# An antibody interface on archaeal ribonuclease P protein component 1

The binder covers a run of strands on archaeal ribonuclease P protein component 1, along with a lysine-bearing helix beside them and part of the N-terminal region. It is an antibody Fv, made of a heavy chain (HC) and a light chain (LC). Every structure and every effect on binding described here comes from computation, with no experiment behind it.

Target sequence: MKMSASNILFHELIGLNITIVESSDKSLNGLTGEIIDETKQTIRVKFEQGVKVVPKANVTLKVDLPDGQSVNIYGKKIMYRPEDRIRRMNYRR

Starting design: VH: EVQLQQSGAELVRPGALVKLSCKASGFTITDYAIHWVKQRPEQGLEWIGRIDPDIDDIIYDPKFQGKASITADTSSNTAYLQLSSLTSEDTAVYYCARFNLFLIPNGLDYWGQGTSVTVSS VL: DIQMTQSPASLSVSVGETVTITCRASENINNFLAWYQQKQGKSPQLLVYAANKLADGVPSRFSGSGSGTQYSLKINSLQSEDFGNYYCQHTGYLSSHTFGGGTKLEIK

Predicted starting complex, target first:
């Protein structure tokens, strides 16, 4: 299951390297880290300065894909685990 | 083809209420956000707010809190803007526009034709 | 809220010239920036999104650049159809989508 722009929202987020590009907590803005855990409403991210639990609703993430594309992941739209996200999203678009 | 069809011009009195519609065709509004933009005569663009119908998430510009109410009816693929307590300051053209939330384009890529609202005594 | 300061307010230039319009954000907006063109009596049209990506069908003489708080729209070899109003907009998902004050581009 190769990650791409067309299927990234159907993936579990654990293991992704992300950048916080929009945050209600301004101290997170611009930070880059690896997602090491995910719950329904949060992600746990290992940043250079330490591990933080980040509410999904408060952030927009940027993910750099292997093909050189960058995509935004809107935290409010991923408030569920991958299997639940598939059920809620229209896969035909 | 993608289209946003807006309701017709409105001539209303001060203190009245108006509800504008924006019907989408060529796409499903639950896949996008619908934004509303105001433009007074000979003035720039003012952002009113947006709805993300998929999760029913609505954000207003603070200047329009209490003035504007944005809703969507997903069964009719239509977004609405309601303006209350109208004054002459509300005389403007009102646009709806589509914002691509899915992954890649981040801009208002399709706009309705605009609805003229005139508030006169 | 994020404030967008756009300059200049107007330009009078000739066909064939190169113009640059600038937009400053009150804080870092991480390339959540779009540019629009509006002709008299028409709806706005998207030119640039994500600060530097051209919308479909937009001529290559248009380009966007910048990062952080400073962004620019450049029009090379201005054509007669390029005259009109231009607006920048902050496009973040979590906040207001503030427009700049606009730039009127007029034929000299």
């Amino acid at each position: 299951m190769k990650m791409s722009a067309s299927n990234i929202l159907f993936h579990e987020l654990i293991g992704l390297n992300i950048t916080i590009v929009e945050s209600s907590d301004k101290s997170l803005n611009g930070l880059t880290g690896e997602i090491i855990d995910e719950t329904k409403q949060t992600i746990r991210v290992k940043f250079e300065q330490g591990v933080k639990v980040v509410p999904k609703a408060n952030v927009t993430l940027k993910v750099d894909l292997p093909d050189g594309q960058s995509v935004n992941i809107y935290g409010k739209k991923i408030m569920y685990r991958p299997e639940d996200r598939i059920r809620r999203m229209n896969y035909r678009r | 083809e993608v289209q946003l069809q807006q309701s017709g011009a409105e001539l209303v009195r001060p203190g009245a209420l108006v509800k504008l519609s924006c019907k989408a065709s060529g796409f499903t509004i639950t896949d996008y956000a619908i934004h509303w933009v105001k433009q007074r005569p000979e003035q720039g663009l003012e952002w009113i707010g947006r709805i993300d119908p998929d999760i029913d998430d609505i954000i207003y510009d603070p200047k329009f809190q209490g003035k504007a109410s944005i809703t969507a009816d997903t069964s009719s693929n239509t977004a609405y803007l309601q303006l209350s307590s109208l004054t002459s300051e509300d005389t403007a053209v009102y646009y709806c526009a589509r914002f691509n939330l899915f992954l890649i384009p981040n801009g208002l890529d399709y706009w309705g034709q605009g609805t003229s609202v005139t508030v006169s005594s | 809220d994020i404030q967008m300061t756009q300059s200049p307010a107007s330009l009078s230039v000739s066909v064939g010239e190169t113009v640059t319009i600038t937009c400053r954000a009150s804080e870092n907006i991480n390339n959540f920036l779009a540019w629009y063109q509006q002709k008299q009596g028409k709806s706005p049209q998207l030119l640039v999104y994500a600060a530097n990506k051209l919308a479909d069908g937009v001529p290559s003489r248009f380009s966007g650049s910048g990062s952080g708080t400073q962004y620019s729209l450049k029009i090379n070899s201005l054509q007669s159809e390029d005259f009109g109003n231009y607006y920048c907009q902050h496009t973040g998902y979590l906040s207001s989508h503030t427009f700049g004050g606009g730039t009127k581009l007029e034929i000299k």

Numbering runs sequentially along each chain. Binder residues carry HC or LC, and unprefixed residues belong to the target. Each mutant is built on the current lead and compared with it.

## The CDR3 loops and their neighbors

The first mutant is LC N30D/Y93N/L94G. LC N30 packs on V21 and hydrogen-bonds to its backbone and to N29. LC Y93 and LC L94 both hydrogen-bond to E22 through their backbones; the tyrosine lies against Y74 and K76, the leucine against E22, N58, V59 and K76. Taken together, the replacements appear to disfavor predicted binding strongly. No reliable pose emerges, perhaps because so much packing surface disappears at once.

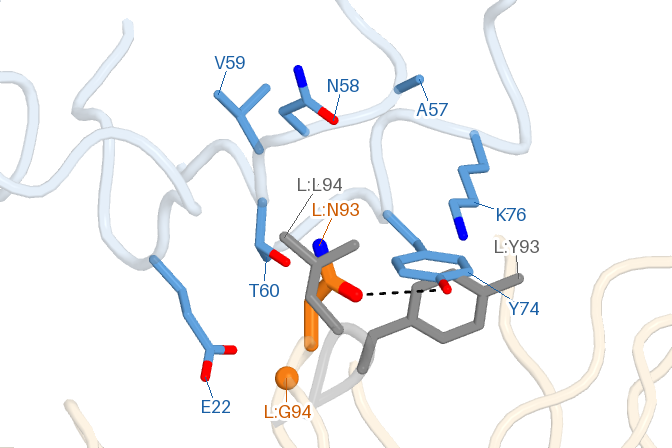
LC Y93N/L94G near E22, N58, V59, Y74 and K76, with old side chains gray, new ones orange and target residues blue. Here and below, any dashes link polar atoms that lie close in one sampled model; the text follows the consensus of the predictions, so the two can differ.

In HC F102L/HC L103F/LC E27Y, the original HC F102 has no stable contact, HC L103 rests on A5, and LC E27 forms a salt bridge with K26. This mutant's predicted grip is tighter than before, and it becomes the current lead. HC F103 packs on L9 and V71 and makes a backbone-to-backbone hydrogen bond with N72, HC L102 grazes Y74, and LC Y27 lies against K26. Added nonpolar contact may help, but no single replacement can take the credit.

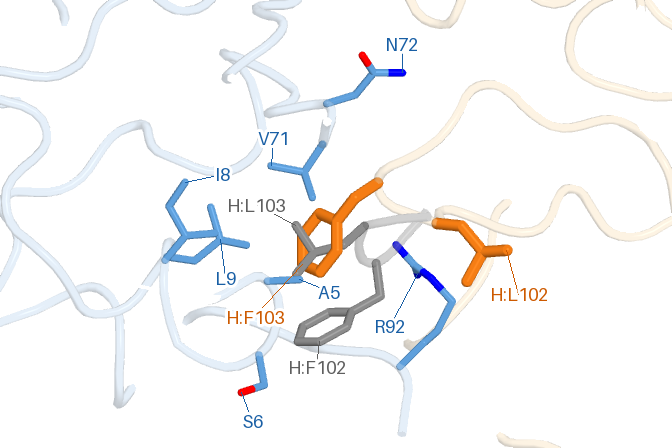
HC F102L/L103F near A5, L9, V71 and N72.

HC R50P/HC L102F/LC F32Y changes an arginine close to the like-charged K76, the leucine grazing Y74, and a ring packed on V21 and E22. The mutant is predicted to be a far weaker binder than the current lead. The model cannot place it with confidence. Proline may distort the start of HC CDR2, though the other replacements could contribute.

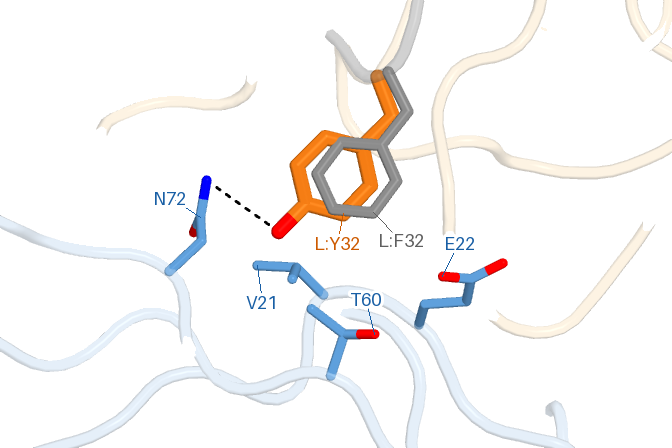
LC F32Y near V21, E22, T60 and N72.

LC L94P replaces the leucine that meets E22, N58, V59 and K76. With it, the binder is expected to grip much worse. Again there is no trustworthy pose. Proline lacks an amide hydrogen and restricts the backbone, so it probably compromises the hydrogen bond to E22 as well as the packing.

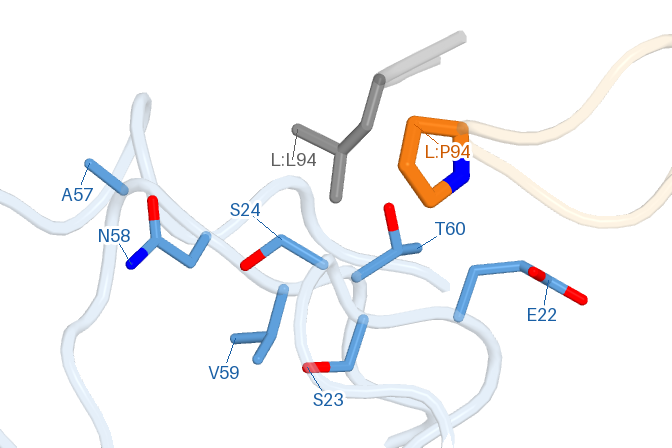
LC L94P near E22, N58 and V59.

## Around Y74, K76 and K77

HC R50T/L101A/P105L alters the arginine near K76, a leucine packed on Y74 and K77, and a proline brushing N72. As a set, these appear to disfavor computed binding. HC A101 only skims N72, the other new residues find no lasting contact, and HC F103 leaves L9 and V71. New contacts elsewhere, including an HC D57 hydrogen bond to Y74, do not seem to repay the lost packing.

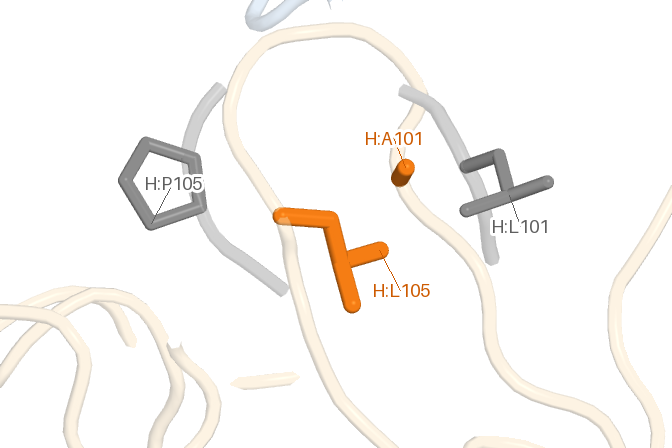
HC L101A/P105L, with the old binder laid onto the new pose and no target residue close enough to draw.

HC D54Y/HC L101Y/LC Y93I replaces an aspartate paired with K77, the leucine on Y74 and K77, and the tyrosine on Y74 and K76. The modelled grip is far looser than before. The pose shifts: HC Y54 packs on R92, HC Y101 keeps the leucine's partners, and LC I93 holds E22 and Y74 but misses K76. Weakened engagement of both lysines is a plausible cause.

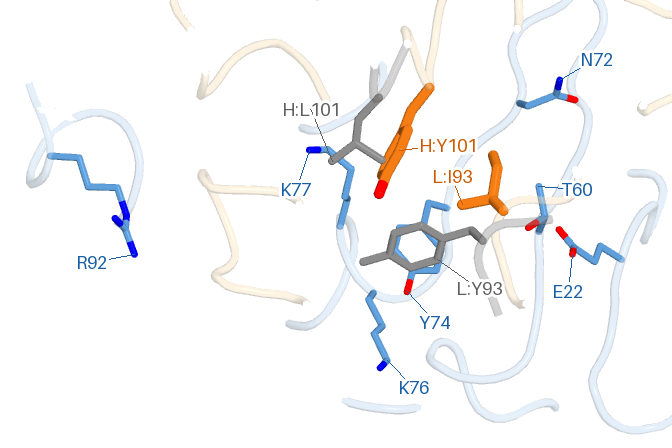
LC Y93I/HC L101Y near E22, Y74, K76 and K77.

## The strand carrying V21 and E22

LC S95P changes a serine that makes only glancing contact with E22. It is predicted to be a much weaker binder than the current lead. No dependable pose is found. With so little direct contact to lose, the likely problem is the loop's shape, since the neighboring LC Y93 and LC L94 must present their backbones to E22.

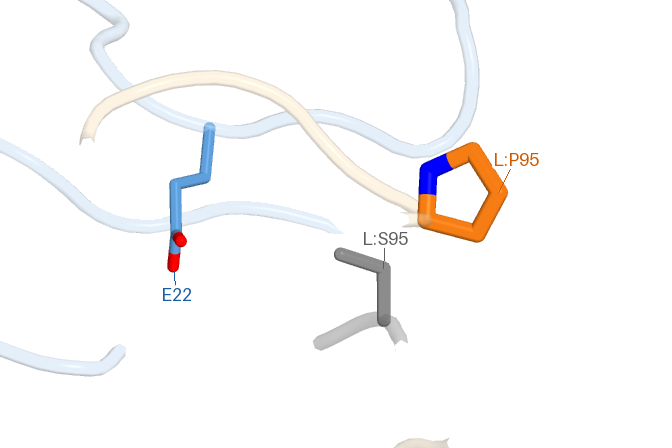
LC S95P beside E22.

LC F32L replaces the ring lying on V21 and E22. With this replacement, the binder is predicted to grip better, and the mutant becomes the current lead. The leucine keeps only V21. Elsewhere, HC F103 gives up L9, V71 and N72 and now sits on A5 and S6, while HC L102 packs on L9. A compact branched side chain may suit V21, but the contacts alone do not explain the gain.

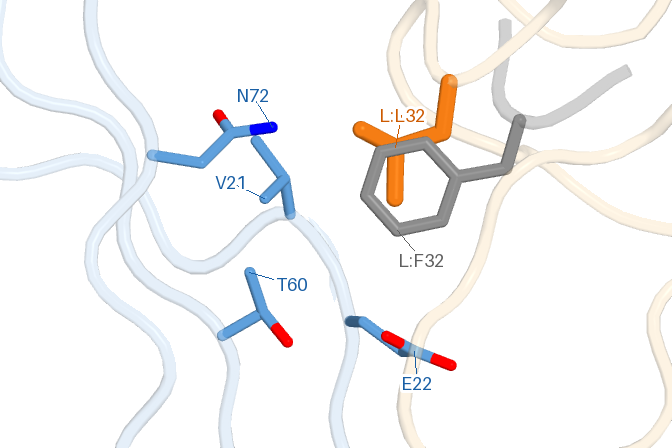
LC F32L near V21 and E22.

HC I55E/HC F103T/LC L32M changes residues packed, respectively, on K76, on A5 and S6, and on V21. Together they appear to disfavor predicted binding heavily. HC E55 gains a salt bridge with K77, HC T103 hardly reaches its partners, and LC M32 spreads over V21, E22 and T60. HC D57 and LC L94 also stop packing on K76, suggesting that an extra charge pair cannot replace the cover over that lysine.

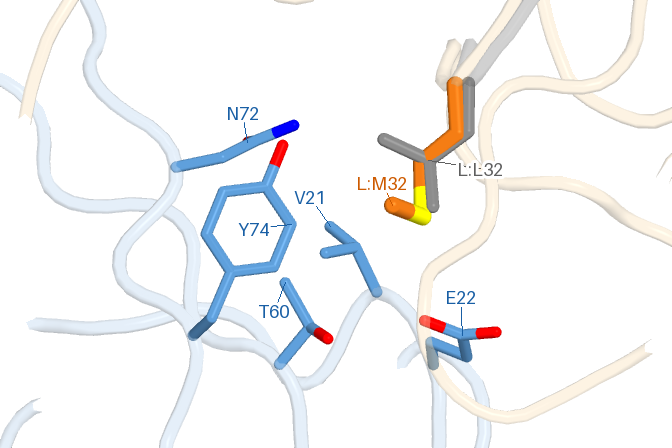
LC L32M near V21, E22 and T60.

In HC D54W/HC I59Y/LC L94R, the original aspartate bridges K77 and R92 in the current lead, the isoleucine has no regular partner, and the leucine spans E22, N58, V59 and K76. The computed grip is much looser than before. In a shifted pose, HC W54 packs on K77, R88, M89 and R92, LC R94 hydrogen-bonds to the backbones of A57 and N58, and HC Y59 stays unengaged. The salt bridges of HC D54 and HC D57 are gone, and the broad new contacts apparently cannot make up for them.

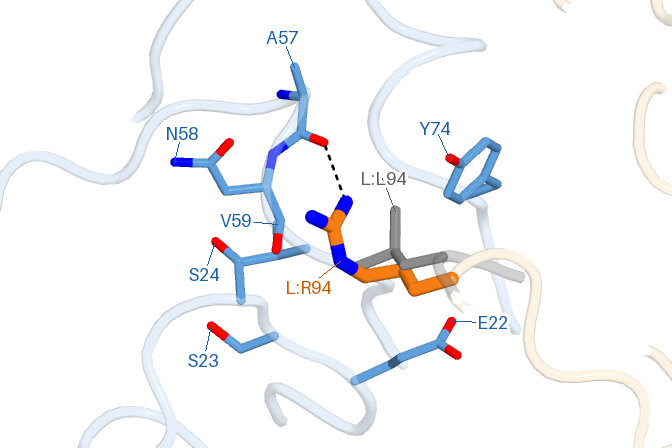
LC L94R near E22, S23, S24, A57 and N58.

## HC CDR3 and the adjoining LC loops

HC I104R replaces a residue that just brushes Q69 and S70. The mutant is predicted to bind no differently from the current lead, which stays. Arginine packs on Q69 and hydrogen-bonds to it, but at this edge the bond may simply replace one to water.

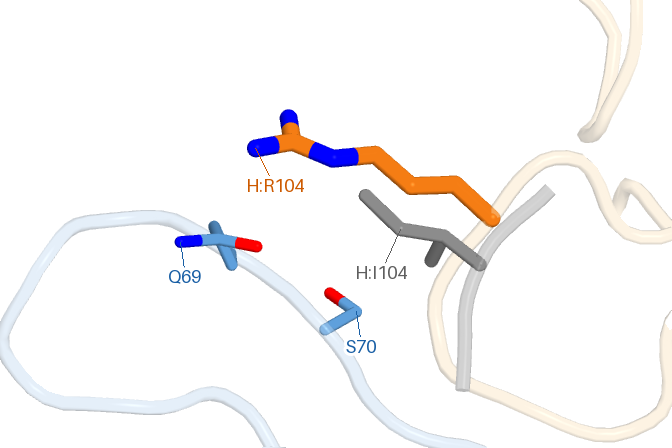
HC I104R near Q69 and S70.

HC L102D/LC Y93T/LC L94A changes the leucine on L9 and the LC pair that binds E22 and covers Y74, K76, N58 and V59. With these, the binder is expected to grip far worse. HC D102 has no settled contact. The backbone bonds to E22 survive and LC T93 adds a hydrogen bond to T60, yet neither LC residue reaches K76. The backbone bonds seem insufficient without the larger side chains.

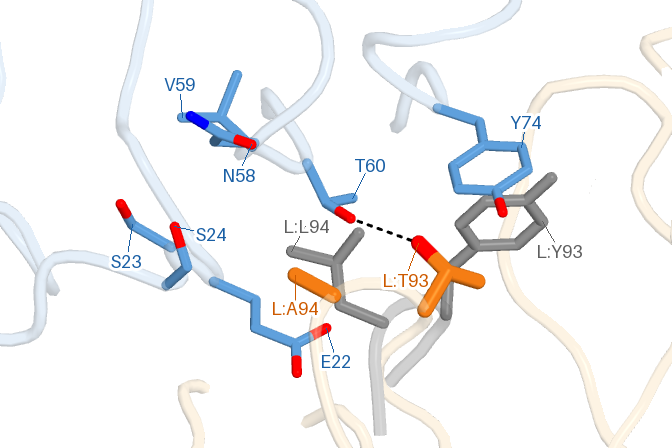
LC Y93T/L94A near E22, S23, T60 and Y74.

HC L102W enlarges the residue resting on L9. Taken on its own, it appears neutral for predicted binding and is not carried forward. Tryptophan keeps L9 and extends to K77 and R92. There is evidently room, but contact with these flexible side chains may be worth little.

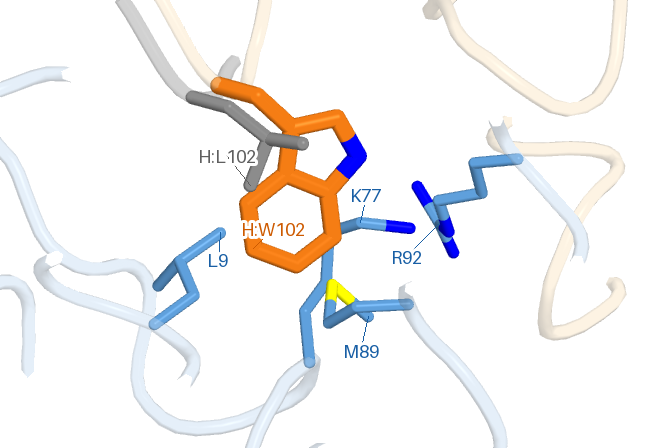
HC L102W near L9, K77 and R92.

HC F99H/LC N28D/LC L94E alters a ring grazing Y74, an asparagine whose backbone hydrogen-bonds to N29, and the leucine between E22 and K76. The predicted grip is far looser than before. HC H99 loses touch with the target and LC D28 only skims N29. LC E94 forms a salt bridge with K76 but no longer packs on N58 or V59. Placing an acid against E22 may also be costly, though this mutant does not isolate that effect.

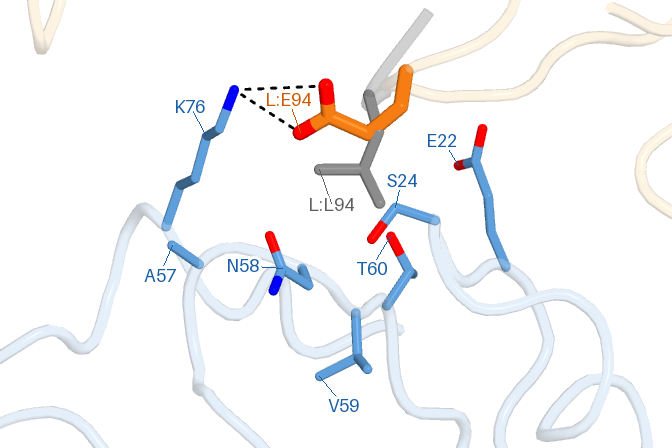
LC L94E near E22, N58, V59 and K76.

## The basic patch and the rim

HC D52N removes the charge from an aspartate paired with K77. It is predicted to be a weaker binder than the current lead. Asparagine merely grazes Y74, HC D54 loses its bridge to R92, and HC D57 and LC Y93 stop packing on K76, although HC R50 and HC D57 gain hydrogen bonds to Y74. Because the size hardly changes, the charge probably helps hold this region in place.

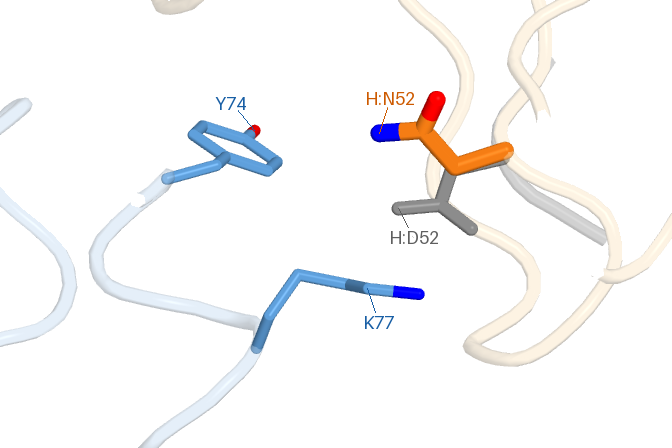
HC D52N near Y74 and K77.

LC Y27W replaces a tyrosine now only lightly touching K26. With it, the modelled binder grips about the same, and the current lead stays. Tryptophan packs on K26 while HC F103 slips off S6. Fuller contact with this outlying lysine seems to offer little.

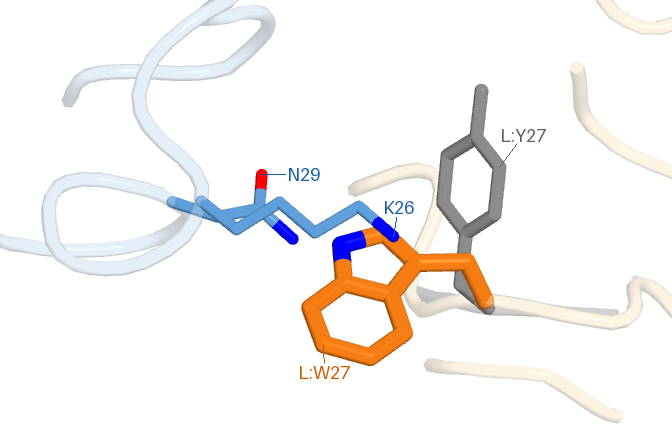
LC Y27W near K26 and N29.

HC D54G/HC F103Y/LC L94S changes the aspartate bridging K77 and R92, the ring on A5 and S6, and the leucine across E22, N58, V59 and K76. In combination, they appear to disfavor predicted binding. HC G54 makes a backbone hydrogen bond to R92, HC Y103 keeps A5, and LC S94 retains only the backbone bond to E22. Lost charge pairing and lost packing could each be responsible.

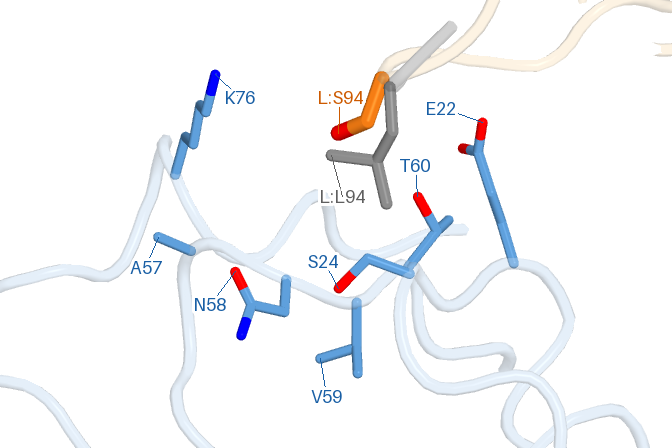
LC L94S near E22, N58, V59 and K76.

HC F103L returns the residue on A5 and S6 to its starting identity. The computed grip is no tighter or looser than before, so phenylalanine stays. Leucine makes only faint contact with A5, suggesting that the ring contributes little in this lead.

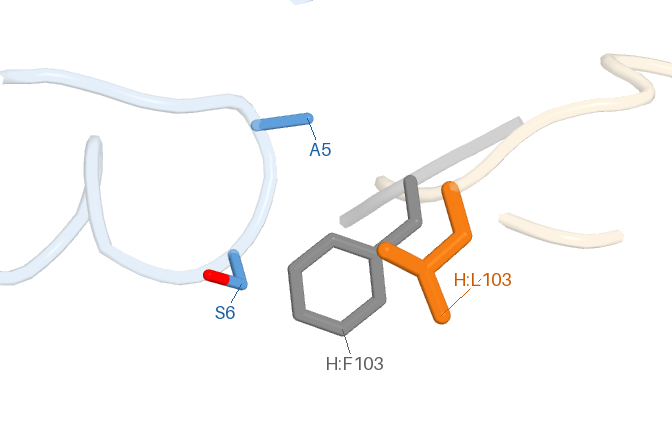
HC F103L near A5 and S6.

## What the target wants

The best design carries HC F102L/L103F and LC E27Y/F32L. It has a confidently modelled interface and is predicted to bind far better than the start.

Final design: VH: EVQLQQSGAELVRPGALVKLSCKASGFTITDYAIHWVKQRPEQGLEWIGRIDPDIDDIIYDPKFQGKASITADTSSNTAYLQLSSLTSEDTAVYYCARFNLLFIPNGLDYWGQGTSVTVSS VL: DIQMTQSPASLSVSVGETVTITCRASYNINNLLAWYQQKQGKSPQLLVYAANKLADGVPSRFSGSGSGTQYSLKINSLQSEDFGNYYCQHTGYLSSHTFGGGTKLEIK

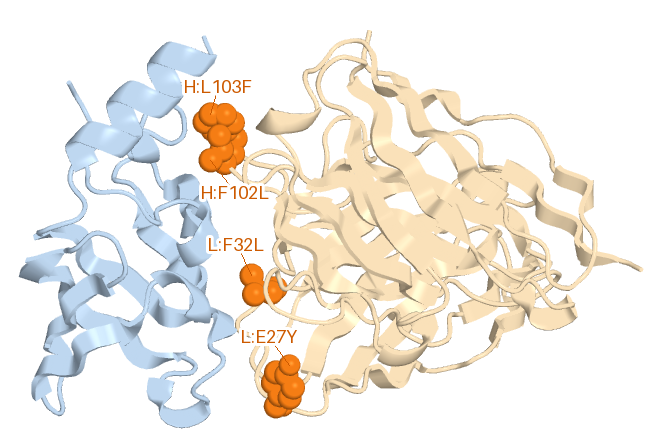
The final complex, with the target pale blue, the binder pale orange and side chains that differ from the start as orange spheres.

The predictions favor an LC CDR3 that offers backbone hydrogen bonds to E22, with tyrosine at LC 93 and leucine at LC 94 covering Y74, K76, N58 and V59. Proline at LC 94 or LC 95 should be avoided. Small or charged residues at these contact positions also fare poorly, though only tested alongside other replacements. Against V21, leucine at LC 32 is preferred to phenylalanine, next to the hydrogen-bonding LC N30.

The basic patch of K76, K77 and R92 is best met by aspartates at HC 52, HC 54 and HC 57, with nonpolar packing from HC I55 and HC L101. Only HC D52 has support from a single replacement. The rim is more permissive: HC 102, HC 103 and LC 27 each accept an alternative large hydrophobic or aromatic residue, and HC 104 accepts arginine, without predicted gain. The models favor preserving the fit around E22 and the lysine pair over adding contacts at the edge.